Tuning an antibody Fv against a Sphingobacterium PKD domain

The target was a PKD domain-containing protein from Sphingobacterium.

Target sequence: MKLLKLILPMAFIGLSSCGKTEESIVDCLGESFLTNVEHSASAENVKTINFTVGHSGEQQLNNSIKWNFGDGAQQTVTGKSANHTYAQAGVYNAIATVTTSGGCTFDVKETVNVQ

Starting Fv: VH: EVQLVQSGAEVKKPGASVKVSCKASGYTFTNHVMYWVRQAPGQGLEWIGEIDPDNGLTNFNEKFKSRATLTVDTSTSTAYLELSSLRSEDTAVYYCARLFFEDYWGQGTLVTVSS VL: DIQMTQSPSSLSASVGDRVTITCKASQNIGENVAWFQQKPGKAPKGLIYSADELESGVPSRFSGSGSGTDFTLTISSLQPEDFATYYCQQSFGGLWTFGQGTKVEIK

Folding the sequences together gives this model.
């Protein structure tokens, strides 16, 4: 069974929607709720993590996603998949910053326990 | 009227460097990743790399990583590809592109490397 | 490195035909596939991204499908302006590979 983790930053949503109507804010909350990140470790190296963004909302995701991997590394990637190799074992909070065709921008957090 | 206008054709000798420019207009330059793709005569497409003008982060095809440099000048909305240590196999048309829900391509820059 | 193998390498079809082009990845890449069209003497044009999402302004006769390793571009009713070479492209892990291309010729 896949664990669906959605992070809905309340303060983020209010601030990110500055100048938008209540209807637009609700739409972006919905898109954020329907967006998740999953991860898996590489078979070749347990410290290499593949992250995958899933989205079931009605708006299209933009094809590039900004990543902060929680260890100081950042990357902007094309597509819904990013690979990152952590130098040390530990617990990290990876953050994907996603934009949508309707003008929404939100963060999705995925906690990863690197072996 | 999004446009990507590239610098003109270049003829180079092996071992030289080339710097191709790609001037963007009609959109907010820092909102979109700039991609670089090349095509040797009679061959398929080959990805070189990409740069996010918002943060300067890059991704490269490993084949080019040691020889390619991607930069942007946000004040002129211009992206640059520099390829060093040129070989005859680098003879190709070089394209810049904005690939994001709507795609736009530069007109291409022919780089010819001959002794 | 992830390889993308397209089939067929070329085909001939008539206006109105249904055309199917396939692309096989050397490993599971989820839905991280795009399709590009290139006409002779022109820059490529994006058609599909995320396996099945149509680019803005692309005619609805183009569709994409697939997940994992097997992907398909379909043209439901071939038009004269669809004569081109088509490329699949994977972006798994943020790194790209193109397929070798499929040339579509109009009879």
């Amino acid at each position: 069974m896949k664990l669906l983790k959605l992070i809905l930053p309340m303060a983020f949503i209010g601030l990110s929607s500055c100048g938008k109507t209540e209807e637009s804010i609700v739409d972006c909350l919905g898109e954020s709720f329907l967006t998740n990140v999953e991860h898996s470790a590489s078979a070749e190296n347990v410290k290499t993590i593949n992250f995958t963004v899933g989205h079931s909302g009605e708006q299209q995701l933009n094809n590039s996603i900004k990543w902060n991997f929680g260890d100081g590394a950042q990357q902007t990637v094309t597509g819904k998949s990013a690979n990152h190799t952590y130098a040390q074992a530990g617990v990290y909070n990876a953050i994907a910053t996603v934009t949508t065709s309707g003008g929404c921008t939100f963060d999705v957090k995925e906690t990863v326990n690197v072996q | 009227e999004v446009q990507l206008v590239q610098s003109g054709a270049e003829v180079k000798k092996p071992g030289a460097s080339v710097k191709v420019s790609c001037k963007a207009s009609g959109y907010t330059f820092t909102n979109h990743v700039m991609y670089w793709v090349r095509q040797a005569p009679g061959q398929g497409l080959e990805w070189i790399g990409e740069i996010d003008p918002d943060n300067g982060l890059t991704n490269f095809n490993e084949k080019f990583k040691s020889r390619a440099t991607l930069t942007v000048d946000t004040s002129t909305s211009t992206a640059y590809l520099e390829l060093s240590s040129l070989r005859s196999e680098d003879t190709a048309v070089y394209y810049c592109a904005r690939l994001f829900f709507e795609d736009y391509w530069g007109q291409g820059t022919l780089v010819t490397v001959s002794s | 490195d992830i390889q993308m193998t397209q089939s067929p390498s070329s085909l001939s079809a008539s206006v109105g035909d249904r055309v199917t082009i396939t692309c096989k990845a050397s490993q599971n890449i989820g839905e991280n596939v795009a399709w590009f069209q290139q006409k002779p003497g022109k820059a490529p044009k994006g058609l599909i991204y995320s396996a099945d999402e149509l680019e803005s302004g692309v005619p609805s006769r183009f569709s994409g499908s697939g997940s994992g390793t097997d992907f398909t571009l379909t043209i439901s009713s071939l038009q004269p302006e669809d004569f081109a070479t088509y490329y699949c492209q994977q972006s798994f892990g943020g790194l790209w590979t193109f397929g070798q291309g499929t040339k579509v010729e109009i009879k």

The site comprised strand residues N50, S64, K66, Q74 to T78 and S81 to N83, with loop residues Q60, N62, N63, G79 and K80. Antibody residues are marked HC (heavy chain) or LC (light chain) and numbered sequentially along each chain; unmarked residues are the target's. Every structure and binding effect described here was computed, not measured. Each mutant was compared with the template, the best design up to that point.

1. HC F101Y was flagged for a large predicted affinity loss. The CDR-H3 phenylalanine had rested against Q60, and the mutant could not be placed reliably on the target. That contact did not explain why one added hydroxyl cost so much.

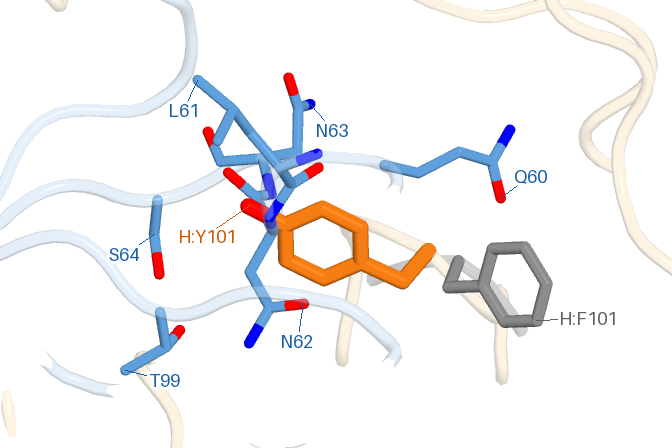
HC F101Y overlaid on the template's pose near Q60 to S64, with the old side chain gray, the new one orange and target residues blue. Dashes in these pictures mark polar contacts in a single prediction; some don't hold up in repeat predictions, and the text doesn't count them.

2. Swapping in LC E53G gave a far weaker predicted binder. The CDR-L2 glutamate had formed a salt bridge with K80. Glycine removes the charge and loosens the backbone, and with no dependable pose these effects could not be separated.

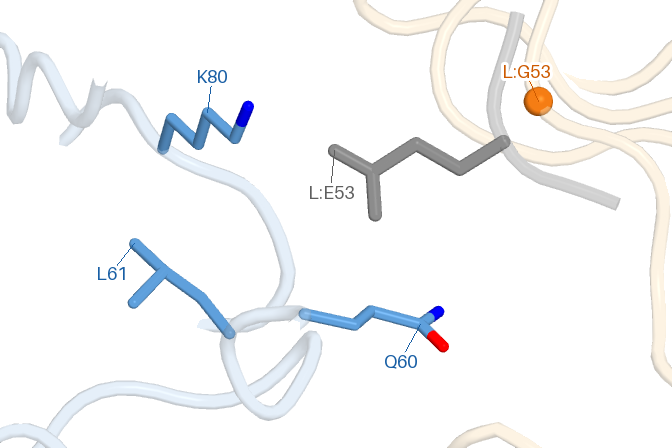
LC E53G beside Q60, L61 and K80.

3. Carrying LC F92K, the modelled complex appeared less stable than the template. The CDR-L3 ring had lain against N50 and S81. The mutant's pose was uncertain, but a flexible, charged lysine probably replaced that flat surface poorly.

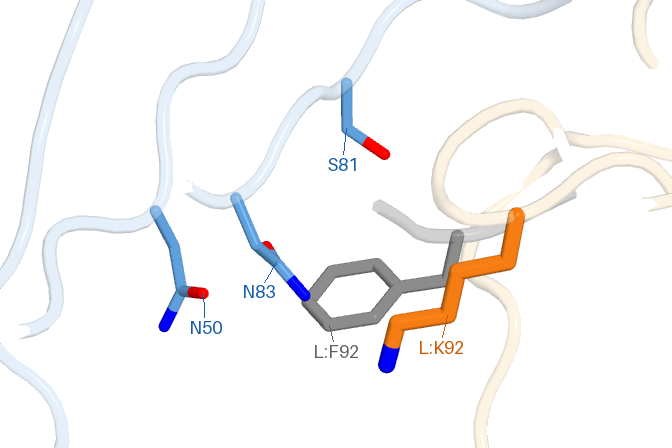
LC F92K beside N50, S81 and N83.

4. Introducing LC N32G + E53N + G94A sharply lowered predicted binding. LC N32 had hydrogen-bonded to the K80 backbone, LC E53 had paired with the K80 charge, and LC G94 had bonded backbone to backbone with S81. No clear pose emerged, and no single substitution could be blamed.

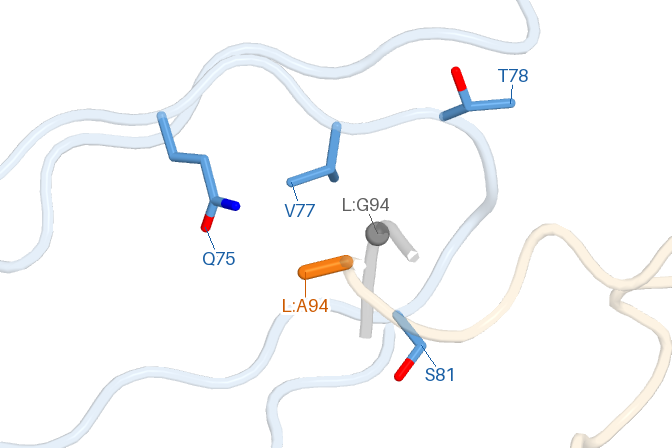
LC G94A overlaid on the template's pose near V77, T78 and S81.

5. With LC F92L applied, predicted binding was greatly reduced, and the pose was unresolved. Leucine is still hydrophobic, so the surface at N50 and S81 seemed to need the ring's size or flatness as well.

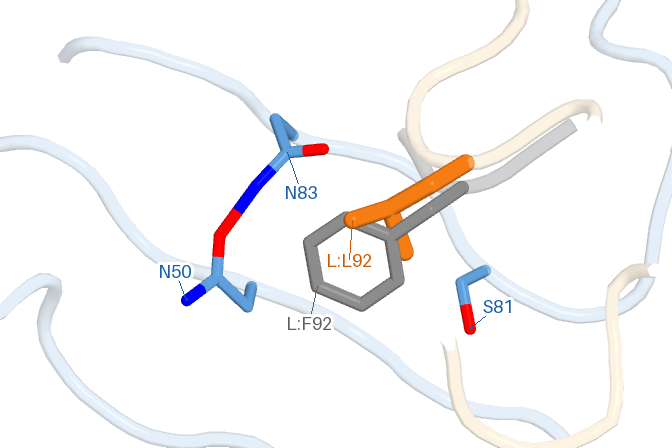
LC F92L beside N50, S81 and N83.

6. HC D52N + LC N32D + LC Y49K was flagged for a large predicted affinity loss. HC D52 had packed and hydrogen-bonded with T76, LC N32 had bonded to the K80 backbone, and framework LC Y49 had leaned on N63. Each substitution altered a charge, and without a trustworthy pose the cause stayed open.

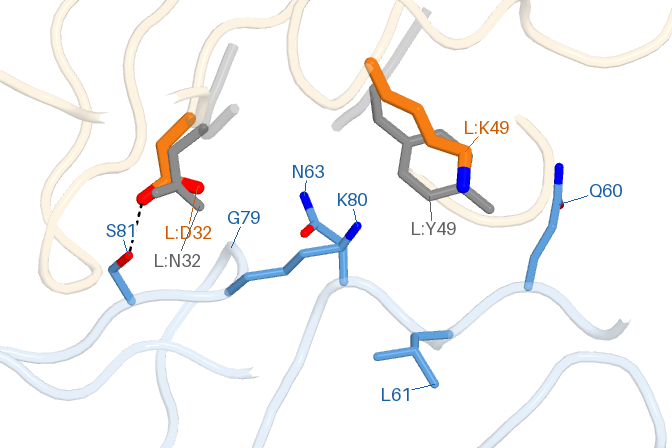
LC N32D and LC Y49K near N63, G79 and K80.

7. Swapping in HC L99Y + F101Y gave a weaker predicted binder. HC L99 had made no lasting target contact, while HC F101 had met Q60. The extra bulk may have disturbed CDR-H3, though no reliable pose was available to show it.

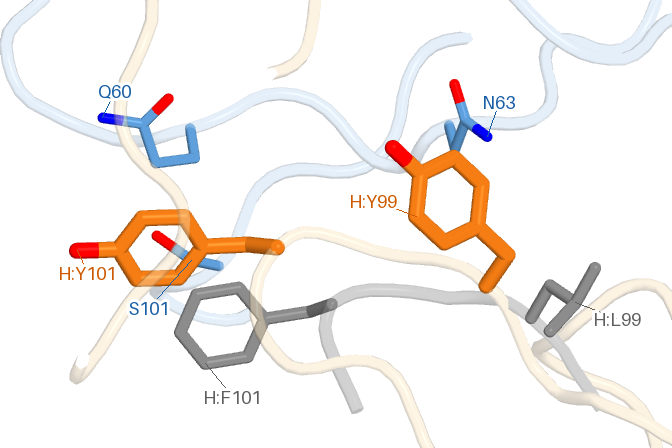
HC L99Y and HC F101Y near target residues Q60, N63 and S101.

8. Carrying HC Y35N, the modelled complex appeared more stable than the template. The CDR-H1 tyrosine had both packed against T78 and hydrogen-bonded to it; asparagine kept only the bond. HC V33 now reached T76, HC E50 bonded to the T78 backbone and HC F100 met G79, while LC N32 lost its bond to K80. The smaller side chain probably let the heavy chain settle closer. This mutant became the template.

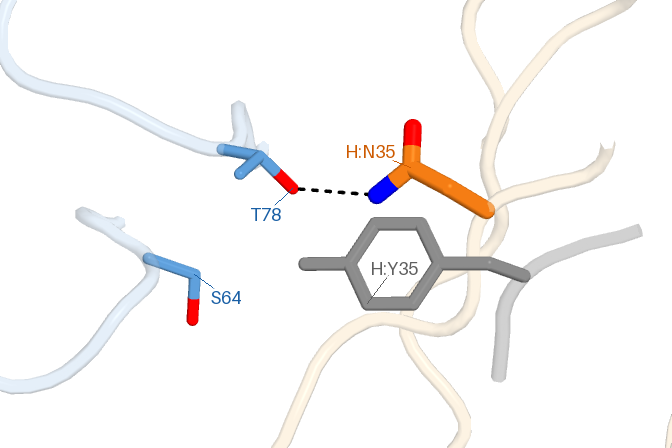
HC Y35N beside S64 and T78.

9. Introducing HC D52Q + HC R98N + LC F92N sharply lowered predicted binding. In the new template, HC D52 paired with K66 as well as holding T76, HC R98 only grazed N63, and LC F92 covered N50. The mutant lacked a firm pose, and the missing charge and ring were both plausible causes.

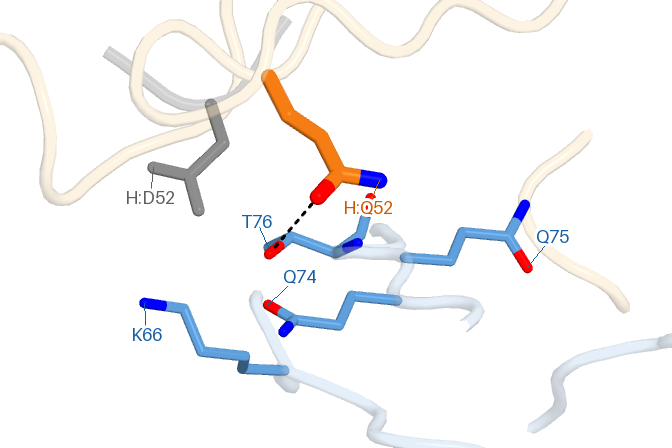
HC D52Q near K66 and Q74 to T76.

10. With HC D52N + L99F applied, predicted binding was greatly reduced. Asparagine could not keep the K66 salt bridge, and phenylalanine may have shifted the HC L99 backbone, which had bonded to N63. The pose was too uncertain to distinguish these possibilities.

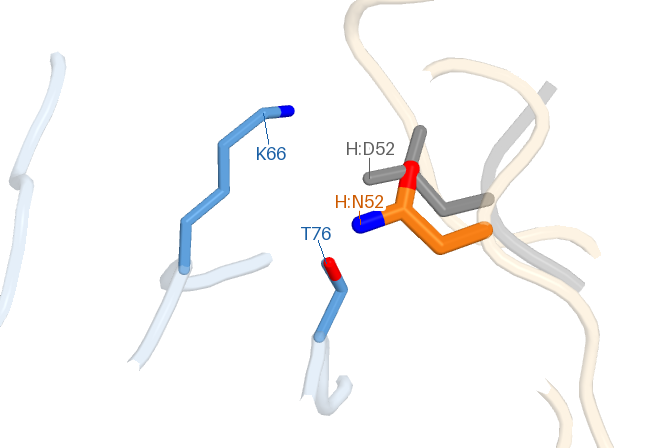
HC D52N overlaid on the template's pose near K66 and T76.

11. LC F92V was flagged for a large predicted affinity loss. No convincing pose was found, and the short, branched valine probably could not cover N50. As with lysine and leucine, the result suggested a need for the ring.

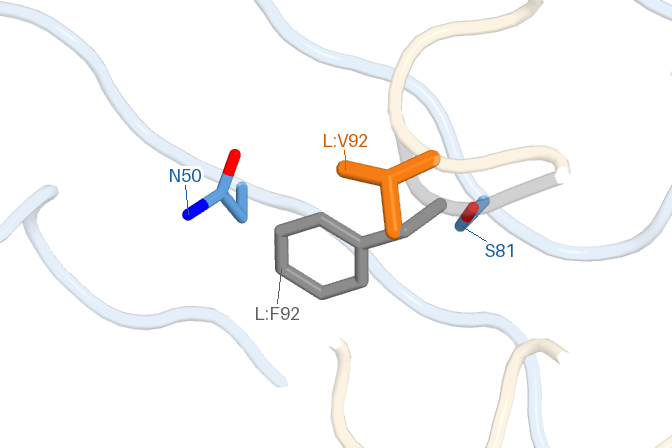
LC F92V beside N50 and S81.

12. Swapping in HC V33P + N35Y + D54G gave a far weaker predicted binder. Proline kept valine's contact with S64 but lost T76, tyrosine still bonded to T78, and glycine gave up a salt bridge to K66. HC E50 and HC N55 also lost their bonds to T78 and T76. New contacts from LC N32 to K80, and from LC Y49 to L61 and N63, apparently did not compensate.

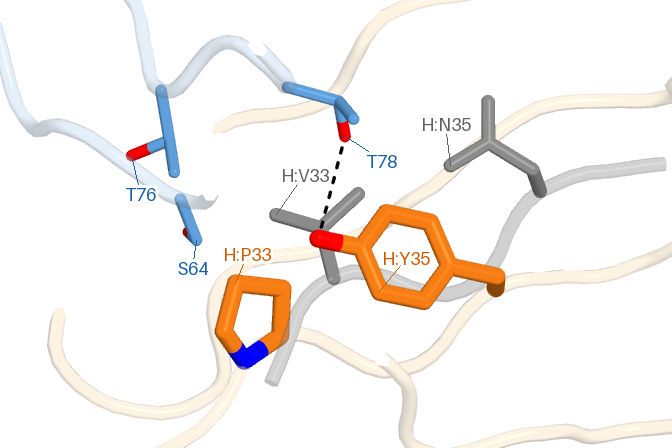
HC V33P and HC N35Y near S64, T76 and T78.

13. Carrying HC F101D + LC S50A, the modelled complex appeared less stable than the template. The HC ring had packed against target Q60 and S101, whereas aspartate only brushed Q60. Alanine lacked the hydroxyl with which LC S50, in CDR-L2, had bonded to K80, and the LC E53 salt bridge disappeared too. Losses on either chain could have been responsible.

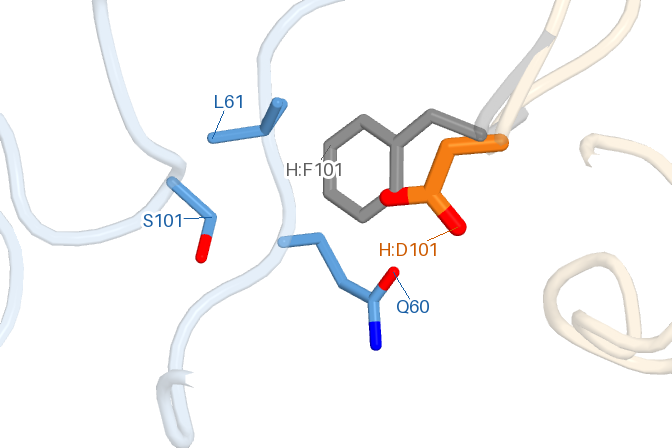
HC F101D near target residues Q60, L61 and S101.

14. Introducing HC V33W + HC D54I + LC S50P sharply lowered predicted binding, leaving no credible pose. Tryptophan may have crowded the space valine had filled at S64 and T76. Isoleucine could not pair with K66, nor could proline keep serine's bond to K80.

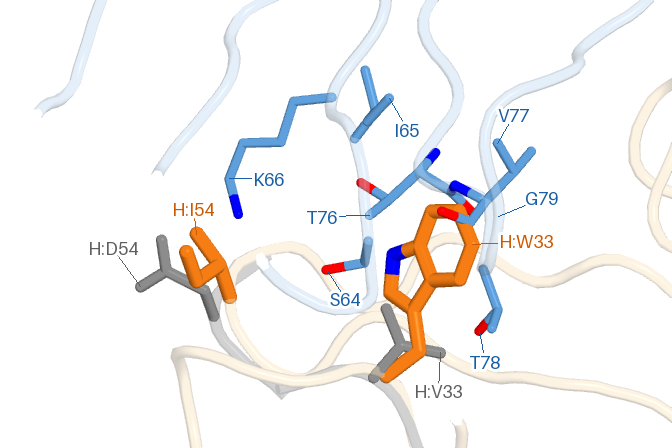
HC V33W and HC D54I overlaid on the template's pose near S64, K66 and T76.

15. With HC F101Y + LC S50D applied, predicted binding was enhanced. Tyrosine kept Q60 and traded target S101 for L61 and N62. Aspartate packed against K80 and took over the salt bridge from LC E53. HC F101Y had fared badly in the starting design, so its effect seemed to depend on context, perhaps HC N35 or LC D50. This mutant became the template.

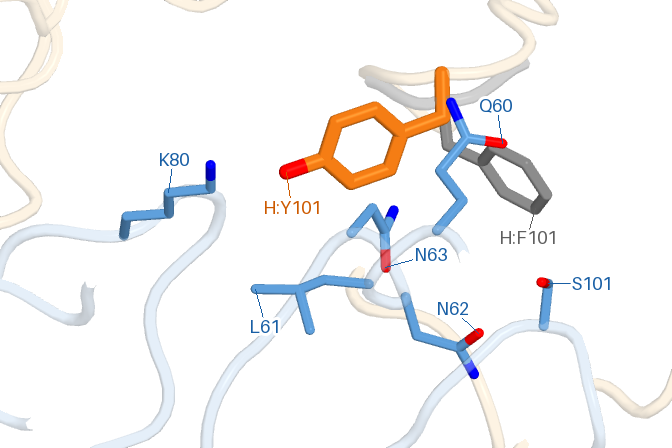
HC F101Y near Q60 to N63 and K80.

16. HC H32D + HC V33N + LC D50S was flagged for a predicted affinity gain. In CDR-H1, histidine had packed against N62 and N63 and bonded to N63; aspartate stayed against N63 and bonded to the backbones of N63 and S64. Asparagine kept valine's packing while adding bonds to the T76 backbone and, through its own backbone, to S64. HC Y101 gained a backbone bond to N63. The restored LC serine hardly reached K80, so the new hydrogen bonds probably outweighed the lost salt bridge. All three substitutions were kept.

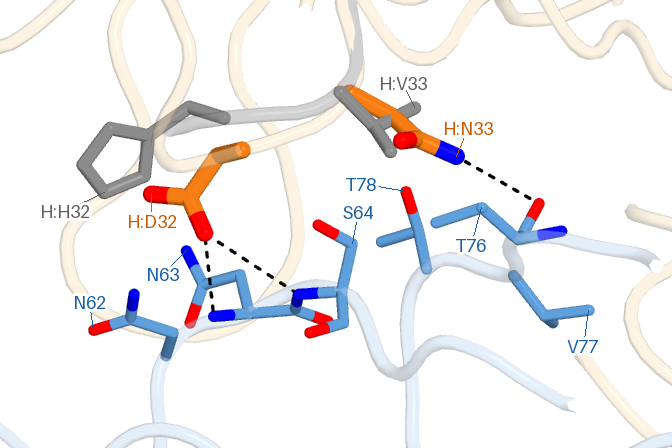
HC H32D and HC V33N near N62 to S64 and T76 to T78.

Mutant 16 was the best design overall, with a confidently modelled interface and far better predicted binding than the start. It carried HC H32D + V33N + Y35N + F101Y and the original light chain.

Final Fv: VH: EVQLVQSGAEVKKPGASVKVSCKASGYTFTNDNMNWVRQAPGQGLEWIGEIDPDNGLTNFNEKFKSRATLTVDTSTSTAYLELSSLRSEDTAVYYCARLFYEDYWGQGTLVTVSS VL: DIQMTQSPSSLSASVGDRVTITCKASQNIGENVAWFQQKPGKAPKGLIYSADELESGVPSRFSGSGSGTDFTLTISSLQPEDFATYYCQQSFGGLWTFGQGTKVEIK

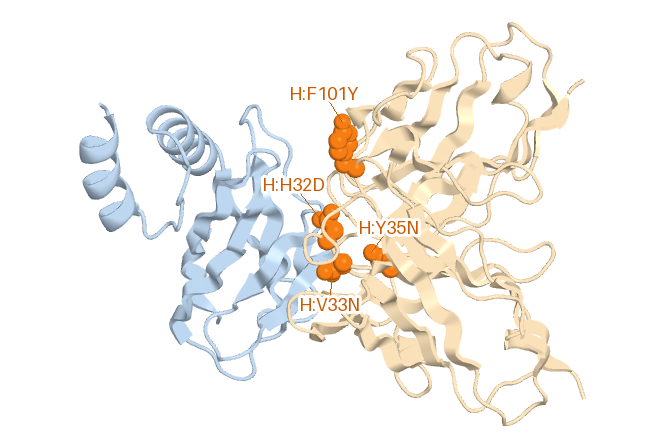
The final complex, with the target pale blue, the Fv pale orange and side chains that differ from the start as orange spheres.

The predictions favored compact polar side chains at HC 32, 33 and 35, bonding to N63, S64, T76 and T78. Only HC Y35N improved the design as a lone substitution. In CDR-H2, they favored keeping HC D52 and D54 facing K66, with HC E50, N55, L57 and N59 along Q74 to T78. Aromatic rings suited the surrounding surface: HC F100 on N63, G79 and K80, HC Y101 on Q60, LC F92 on N50 and LC W96 on T78. LC G93 and G94 supplied backbone bonds to S81, while a salt bridge to K80 appeared dispensable in the final setting.

The clearest thing to avoid was replacing LC F92. Mutants that neutralized HC D52 or D54, enlarged HC L99, or put proline or tryptophan at HC 33 also lost predicted affinity, although each carried other substitutions that may have shared the blame.